The target is acylphosphatase from Niastella yeongjuensis.

Target sequence: MEQTISITVIGLVQGVYYRQSTKEKALELGISGIVKNLPNGNVHILATGTAHQLDELVHWCKQGPPHAKVNSVNVEPMEKQVFMSFVIQRS

Starting nanobody, numbered sequentially along its chain: QVQLVESGGGLVQAGGSLRLSCAASGFTLSNYNAWWYRQAPGKEREWVAAINDDGRLTWYADSVKGRFTISRDNAKNTVYLQMNSLKPEDTAVYYCNVREVGVEDNPRRYWGQGTQVTVSA

This is the structural model for those sequences.
């Protein structure tokens, strides 16, 4: 069954195509949700999928795209949310 | 005019030291993460070191750990690379790259023109 997680990625993760690469990876895995840049320099993801799909996404988040330097990846379970697709959230 | 300029390269004997500077003009580095890369003739550009915008977090390639130190002085709008215990294999053009933090759309990115470091035996 599907569940929702919150992922916070800490490091040099903005300006390195992290959000676009996250979207591409999520769509490849069949995950829905959102990704956005935070003002503090972190990237935040809400992702809905199966446990296996979400484990694969979290594993990928620890590396990110080539120029990213990831310090840590914090995962929290969330009340289930339904998303139509996976999108980059902008203000 | 916006510029990012590296300096401090030169010729040095093995075992010696150099300090590279990466200075910004026309924009403020305090909202930018910074990377150093290097490229030797006939080789692909390789990553060397990185530092976050406030200087609290640093990363190093295995080949330079313990010998190189990245730092920044945001008041002087400059990022530094202190290179100690230099080896002939450190010979390369060194490039500074900075990328904007906290921006949702199209974060700005700048590259410097590079500075030559040559380490003789």

None of these binders has been made or tested, so every structure and outcome is computed rather than measured.

We begin with V103Y, in the binder's CDR3 loop. This replacement is worth a look, because it is predicted to impair binding to the target. V103 makes a hydrogen bond through its backbone to the target's N37, and with tyrosine there, the complex can no longer be modelled with confidence. Tyrosine has the same backbone atoms to offer, so the likely trouble is that its large ring upsets how the loop sits. The starting design remains the running best.

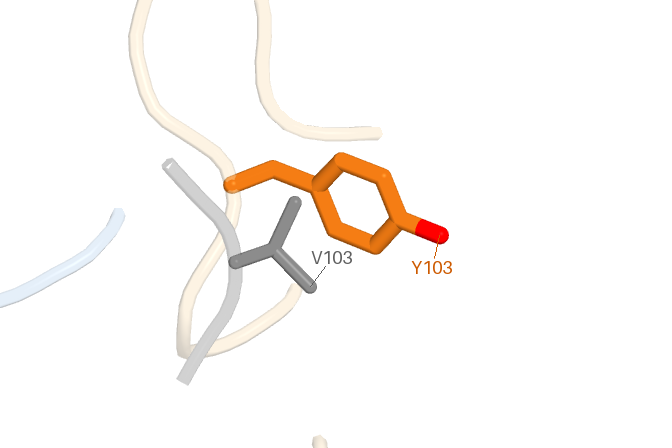
V103Y in close-up, with the old side chain gray and the new one orange; target residues are blue in these views, though none is near enough to appear here. Here and below, any dashes link polar atoms that lie close in one sampled model; the text goes by what most predictions agree on, which may be fewer bonds.

Two residues back along the loop, we try V101I. Put simply, it is predicted to make this binder stick to the target more tightly. The valine only grazes the target's Q14 and G41, whereas isoleucine rests against both. Glycine has no side chain, which leaves its backbone open to a close approach, and one extra carbon on the binder probably closes the gap. V101I joins the running best.

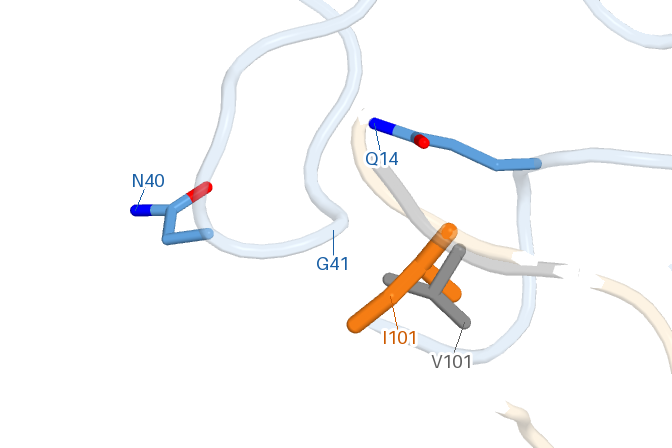
V101I with the target's Q14, N40 and G41.

The next trial is E104W, also in CDR3. After this replacement, the predicted affinity for the target is far lower. E104 has many partners on the target: its backbone hydrogen-bonds to R19 and R90, it lies against R90 and S91, and it forms further hydrogen bonds to S91, including to that residue's backbone. With tryptophan, no reliable binding arrangement emerges. A flexible acid seems well suited to this polar, arginine-bearing patch, and a bulky, rigid ring is a poor substitute. We keep the glutamate.

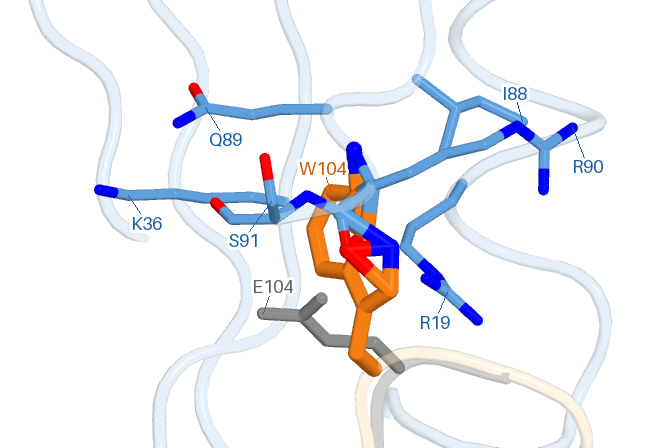
E104W with the target's R19, K36, I88, Q89, R90 and S91.

Now we move to CDR2 for D53H. Its predicted binding places it above the running best. The aspartate has no lasting contact with the target, while histidine just reaches the target's N40. That touch may help, as may removing a negative charge, but so light a contact does not fully explain the gain. We carry D53H forward alongside V101I.

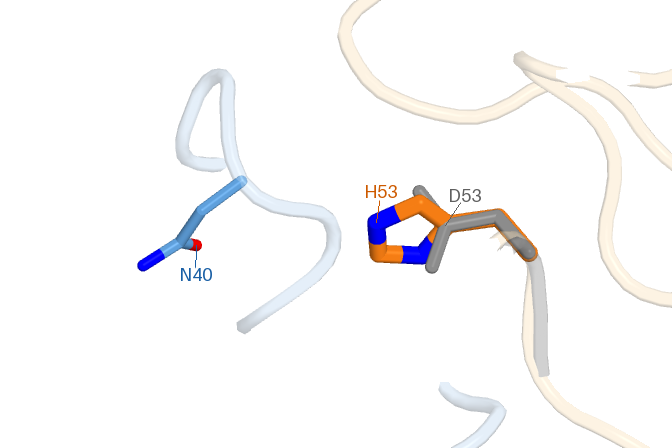
D53H with the target's N40.

Back in CDR3, we come to R99S, and the direction of predicted binding is downward. R99 hydrogen-bonds to the backbone of the target's G15 and leans against V16. Serine also bonds to the G15 backbone, but it nestles against G15 and no longer against V16. So keeping the hydrogen bond is not enough. What the small serine may lack is the hydrocarbon bulk of arginine's long stem. R99 stays for now.

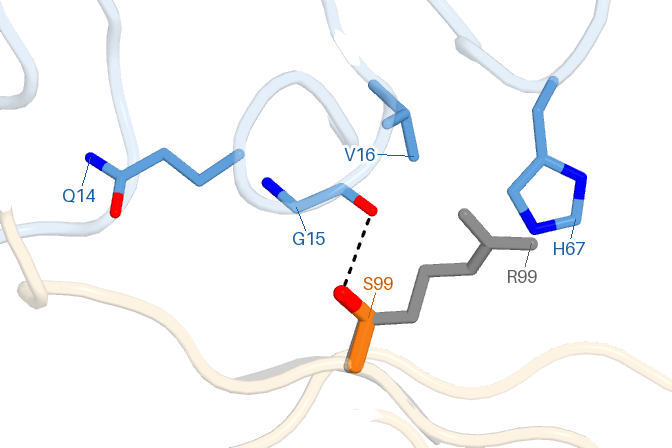
R99S with the target's Q14, G15, V16 and H67.

I101S revisits a CDR3 position we have already changed, and it deserves attention because it is predicted to impair binding severely. In the running best, I101 sits against the target's G41. With serine, the modelling finds no dependable placement for the binder. We now have an order at this position, with isoleucine ahead of valine and the small, polar serine far behind, which suggests that the spot needs filling with a nonpolar side chain. Isoleucine is retained.

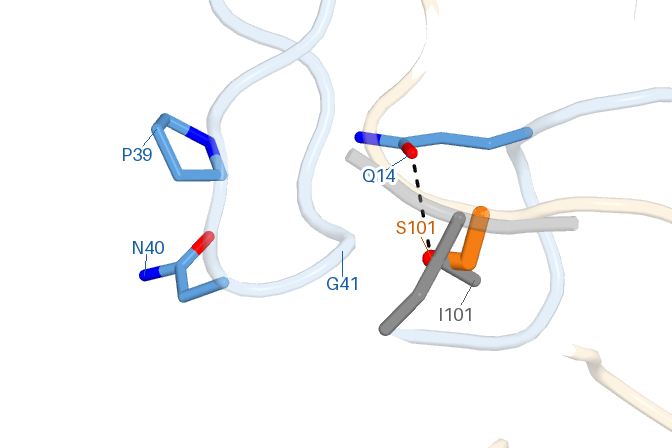
I101S with the target's Q14, P39, N40 and G41.

Next is V103T in CDR3. In plain terms, we expect this binder to stick to the target less tightly. Valine's backbone hydrogen bond to the target's N37 disappears, and threonine only brushes R19 and N37. The two side chains have nearly the same shape, with a hydroxyl in place of a methyl group, so shape alone is apparently not sufficient. Valine's nonpolar character may also help set the backbone in place, and we leave it there.

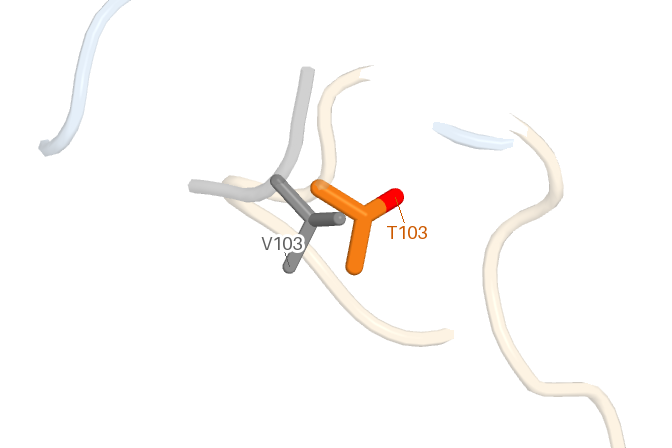
V103T, with no target residue close enough to be drawn.

We turn to CDR1 with A34R. After this replacement, the computed affinity is much lower. A34 lightly touches the target's L12, and arginine makes no persistent target contact at all. Elsewhere, the binder's W59 loses its contact with the target's N71, and the binder's E104 loses a hydrogen bond to the target's S91. In this part of a nanobody, neighbouring side chains point to alternate sides of the strand, and position 34 probably faces inward. A long, charged residue there could distort the binding face. Alanine stays.

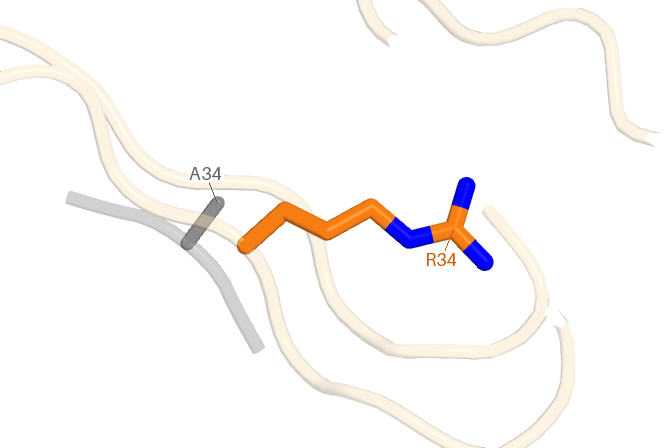
A34R, with no target residue near enough to be shown.

Our next replacement is L57K in CDR2, which the prediction places far below the running best. L57 lies against N71, on a strand of the target, and lysine barely reaches that residue. The binder's R109 gains a contact with the target's G15, but E104 again loses a hydrogen bond to the target's S91. Lysine likely trades a compact nonpolar contact for a floppy, charged one, and the target's own K69 on that strand may make a positive charge unwelcome. We keep leucine.

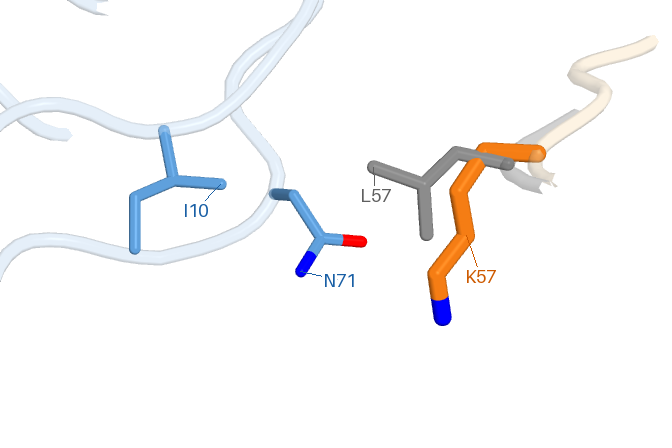
L57K with the target's I10 and N71.

For V103L, back in CDR3, predicted binding heads downward. The backbone hydrogen bond at this position switches from the target's N37 to its R19, and the neighbouring binder residue, E104, loses its hydrogen bonds to the target's S91. Leucine is nonpolar like valine, but it is longer and branches farther from the backbone. Taken with tyrosine and threonine, this suggests that the loop sits best with a residue that is both compact and nonpolar. V103 remains.

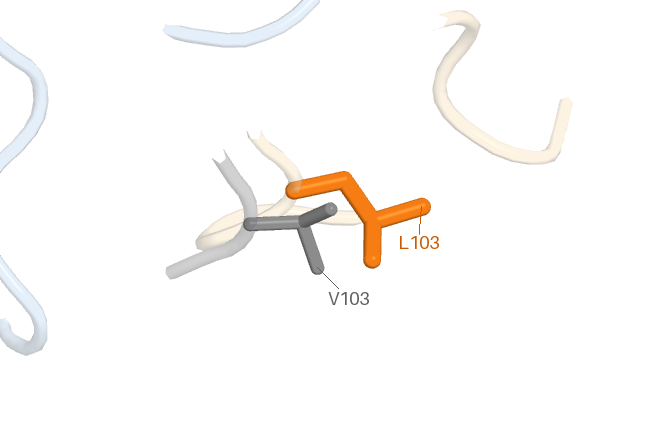
V103L, with no target residue within drawing range.

N33D, in CDR1, merits a look because it is predicted to weaken binding. Asparagine and aspartate both rest against the target's L12. Elsewhere, the binder's W35 and Y37 lose their hydrogen bonds to the target's H67, and the binder's P107 comes away from the target's G15. The replacement hardly changes size, so a reasonable suspect is the cost of holding a negative charge against a greasy leucine. We do not adopt it.

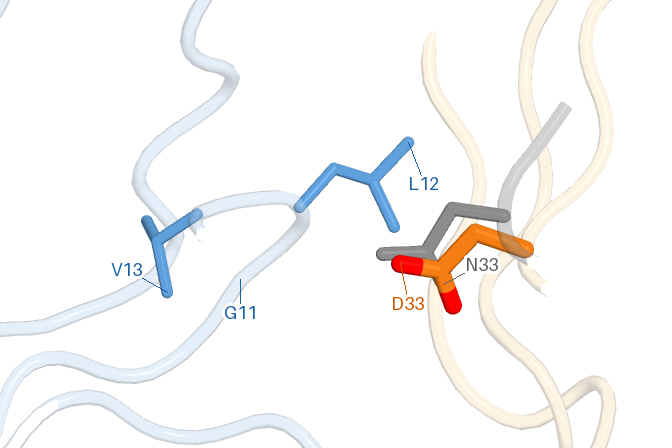
N33D with the target's G11, L12 and V13.

Now consider R99I in CDR3. Simply put, it is predicted to tighten the binder's hold on the target. Arginine's hydrogen bond to the backbone of the target's G15 goes, and isoleucine makes only glancing contact with the target's Q14, G15 and V16. The binder's W35 and Y37 also lose their bonds to the target's H67, and P107 loses its contact with G15.

Those are the same three losses we saw with N33D, yet the outcome is the opposite, so they seem not to decide the matter. The contacts do not explain this gain. One possibility is that isoleucine supplies the nonpolar bulk that serine lacks, without the cost of burying arginine's charge. R99I enters the running best.

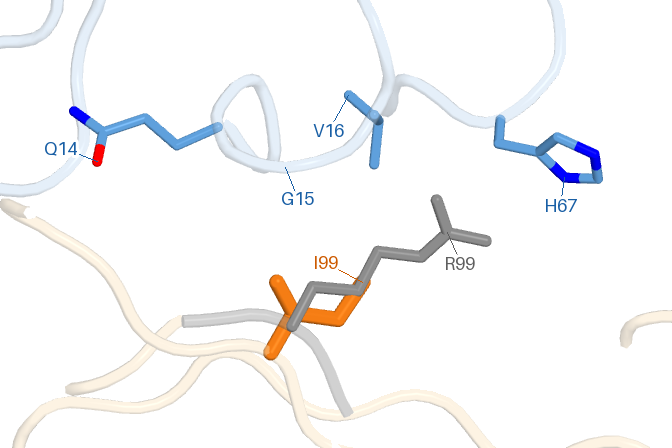
R99I with the target's Q14, G15, V16 and H67.

We return to CDR1 for N33S, and after it the predicted affinity is higher. Serine keeps the contact that asparagine has with the target's L12, and the binder's nearby W35 now also lies against the target's K69. A smaller, uncharged residue may let this face of the binder settle closer, which would also fit the poorer showing of aspartate. We carry N33S forward.

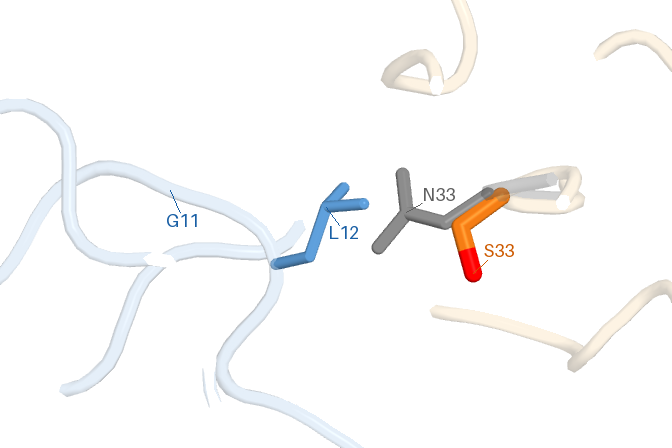
N33S with the target's G11 and L12.

With I99L in CDR3, the prediction comes out about level with the running best. I99 skims the target's Q14 and G15, and leucine sits more firmly against G15, while the binder's R109 gives up its own close fit there. One contact may simply offset the other. This position seems to accept either of these medium-sized nonpolar side chains, and we stay with isoleucine.

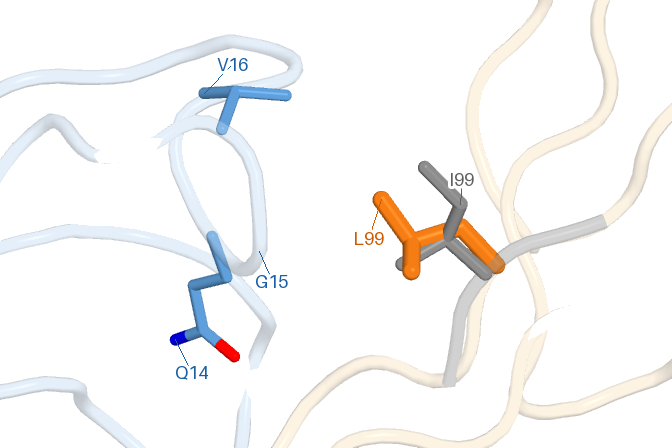
I99L with the target's Q14, G15 and V16.

Farther along CDR3 we try D105Q, and predicted binding moves in neither direction to any real extent. D105 lies against the target's R90 and forms a salt bridge with it. Glutamine keeps the contact but, being neutral, loses the bridge. The charge pair apparently adds little, as often happens when water competes for both partners. The running best keeps D105.

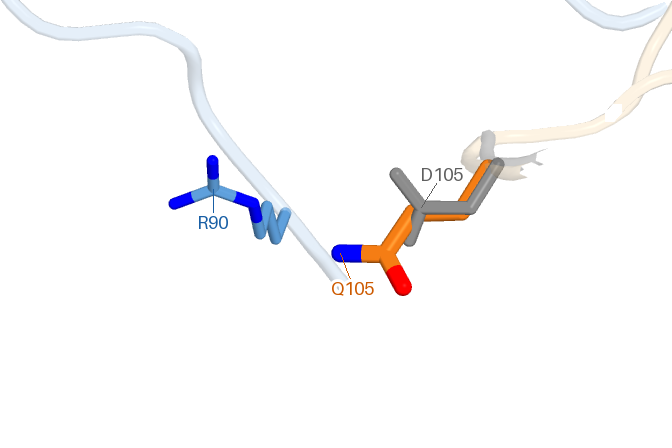
D105Q with the target's R90.

Then there is I99P, again in CDR3, which is instructive because it is predicted to damage binding badly. Isoleucine makes light contact with the target's Q14 and G15, and with proline the binder cannot be placed with any certainty. Proline is nonpolar too, but its ring restricts the backbone and removes the amide hydrogen. At the base of CDR3, that could misshape the whole loop. I99 is kept.

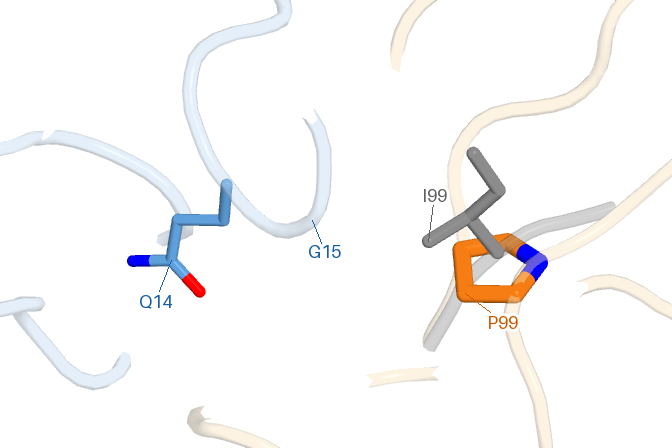
I99P, laid onto the earlier design's pose, with the target's Q14 and G15.

The best design overall carries N33S, D53H, R99I and V101I. It is predicted to bind far better than the starting nanobody, and its interface is modelled with confidence.

Its sequence is: QVQLVESGGGLVQAGGSLRLSCAASGFTLSNYSAWWYRQAPGKEREWVAAINHDGRLTWYADSVKGRFTISRDNAKNTVYLQMNSLKPEDTAVYYCNVIEIGVEDNPRRYWGQGTQVTVSA

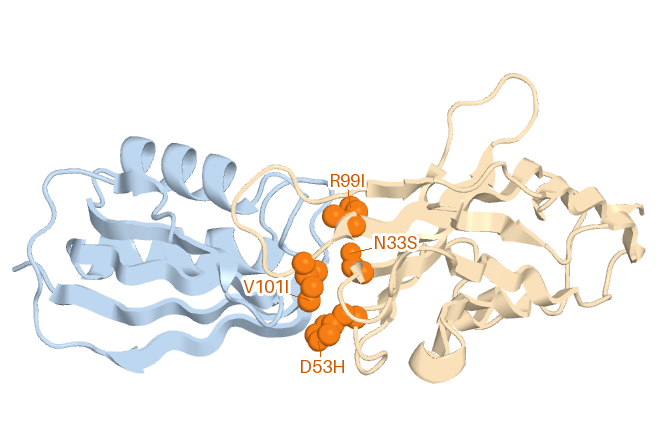
The whole final complex, with the target pale blue, the binder pale orange and the side chains that differ from the start as orange spheres.

So what does this target want from a binder? The predictions favor an uncharged, largely aromatic face over the target's G11, L12, V16, K69 and N71. The binder's W35, W47 and W59 supply much of it, although none of them is varied here. Around them, the predictions favor a small, neutral serine at 33, alanine at 34 and leucine at 57, with histidine over aspartate at 53, near the target's N40.

In CDR3, they favor isoleucine or leucine at 99, isoleucine at 101 against the target's G41, and valine at 103. The backbones of the binder's G102, V103 and E104 hydrogen-bond to the target's Q14, N37 and R19 respectively, and the binder's R109 bonds to the backbone of the target's G15. Glutamate is favored at 104, beside the target's R90, while 105 does about as well with glutamine as with aspartate.

The predictions argue against a charge at 33, 34 or 57, serine at 99 or 101, proline at 99, a larger or more polar residue at 103, and a bulky ring at 104. On the whole, they reward well-sized, uncharged side chains and an undisturbed CDR3 backbone more than they reward keeping every polar bond.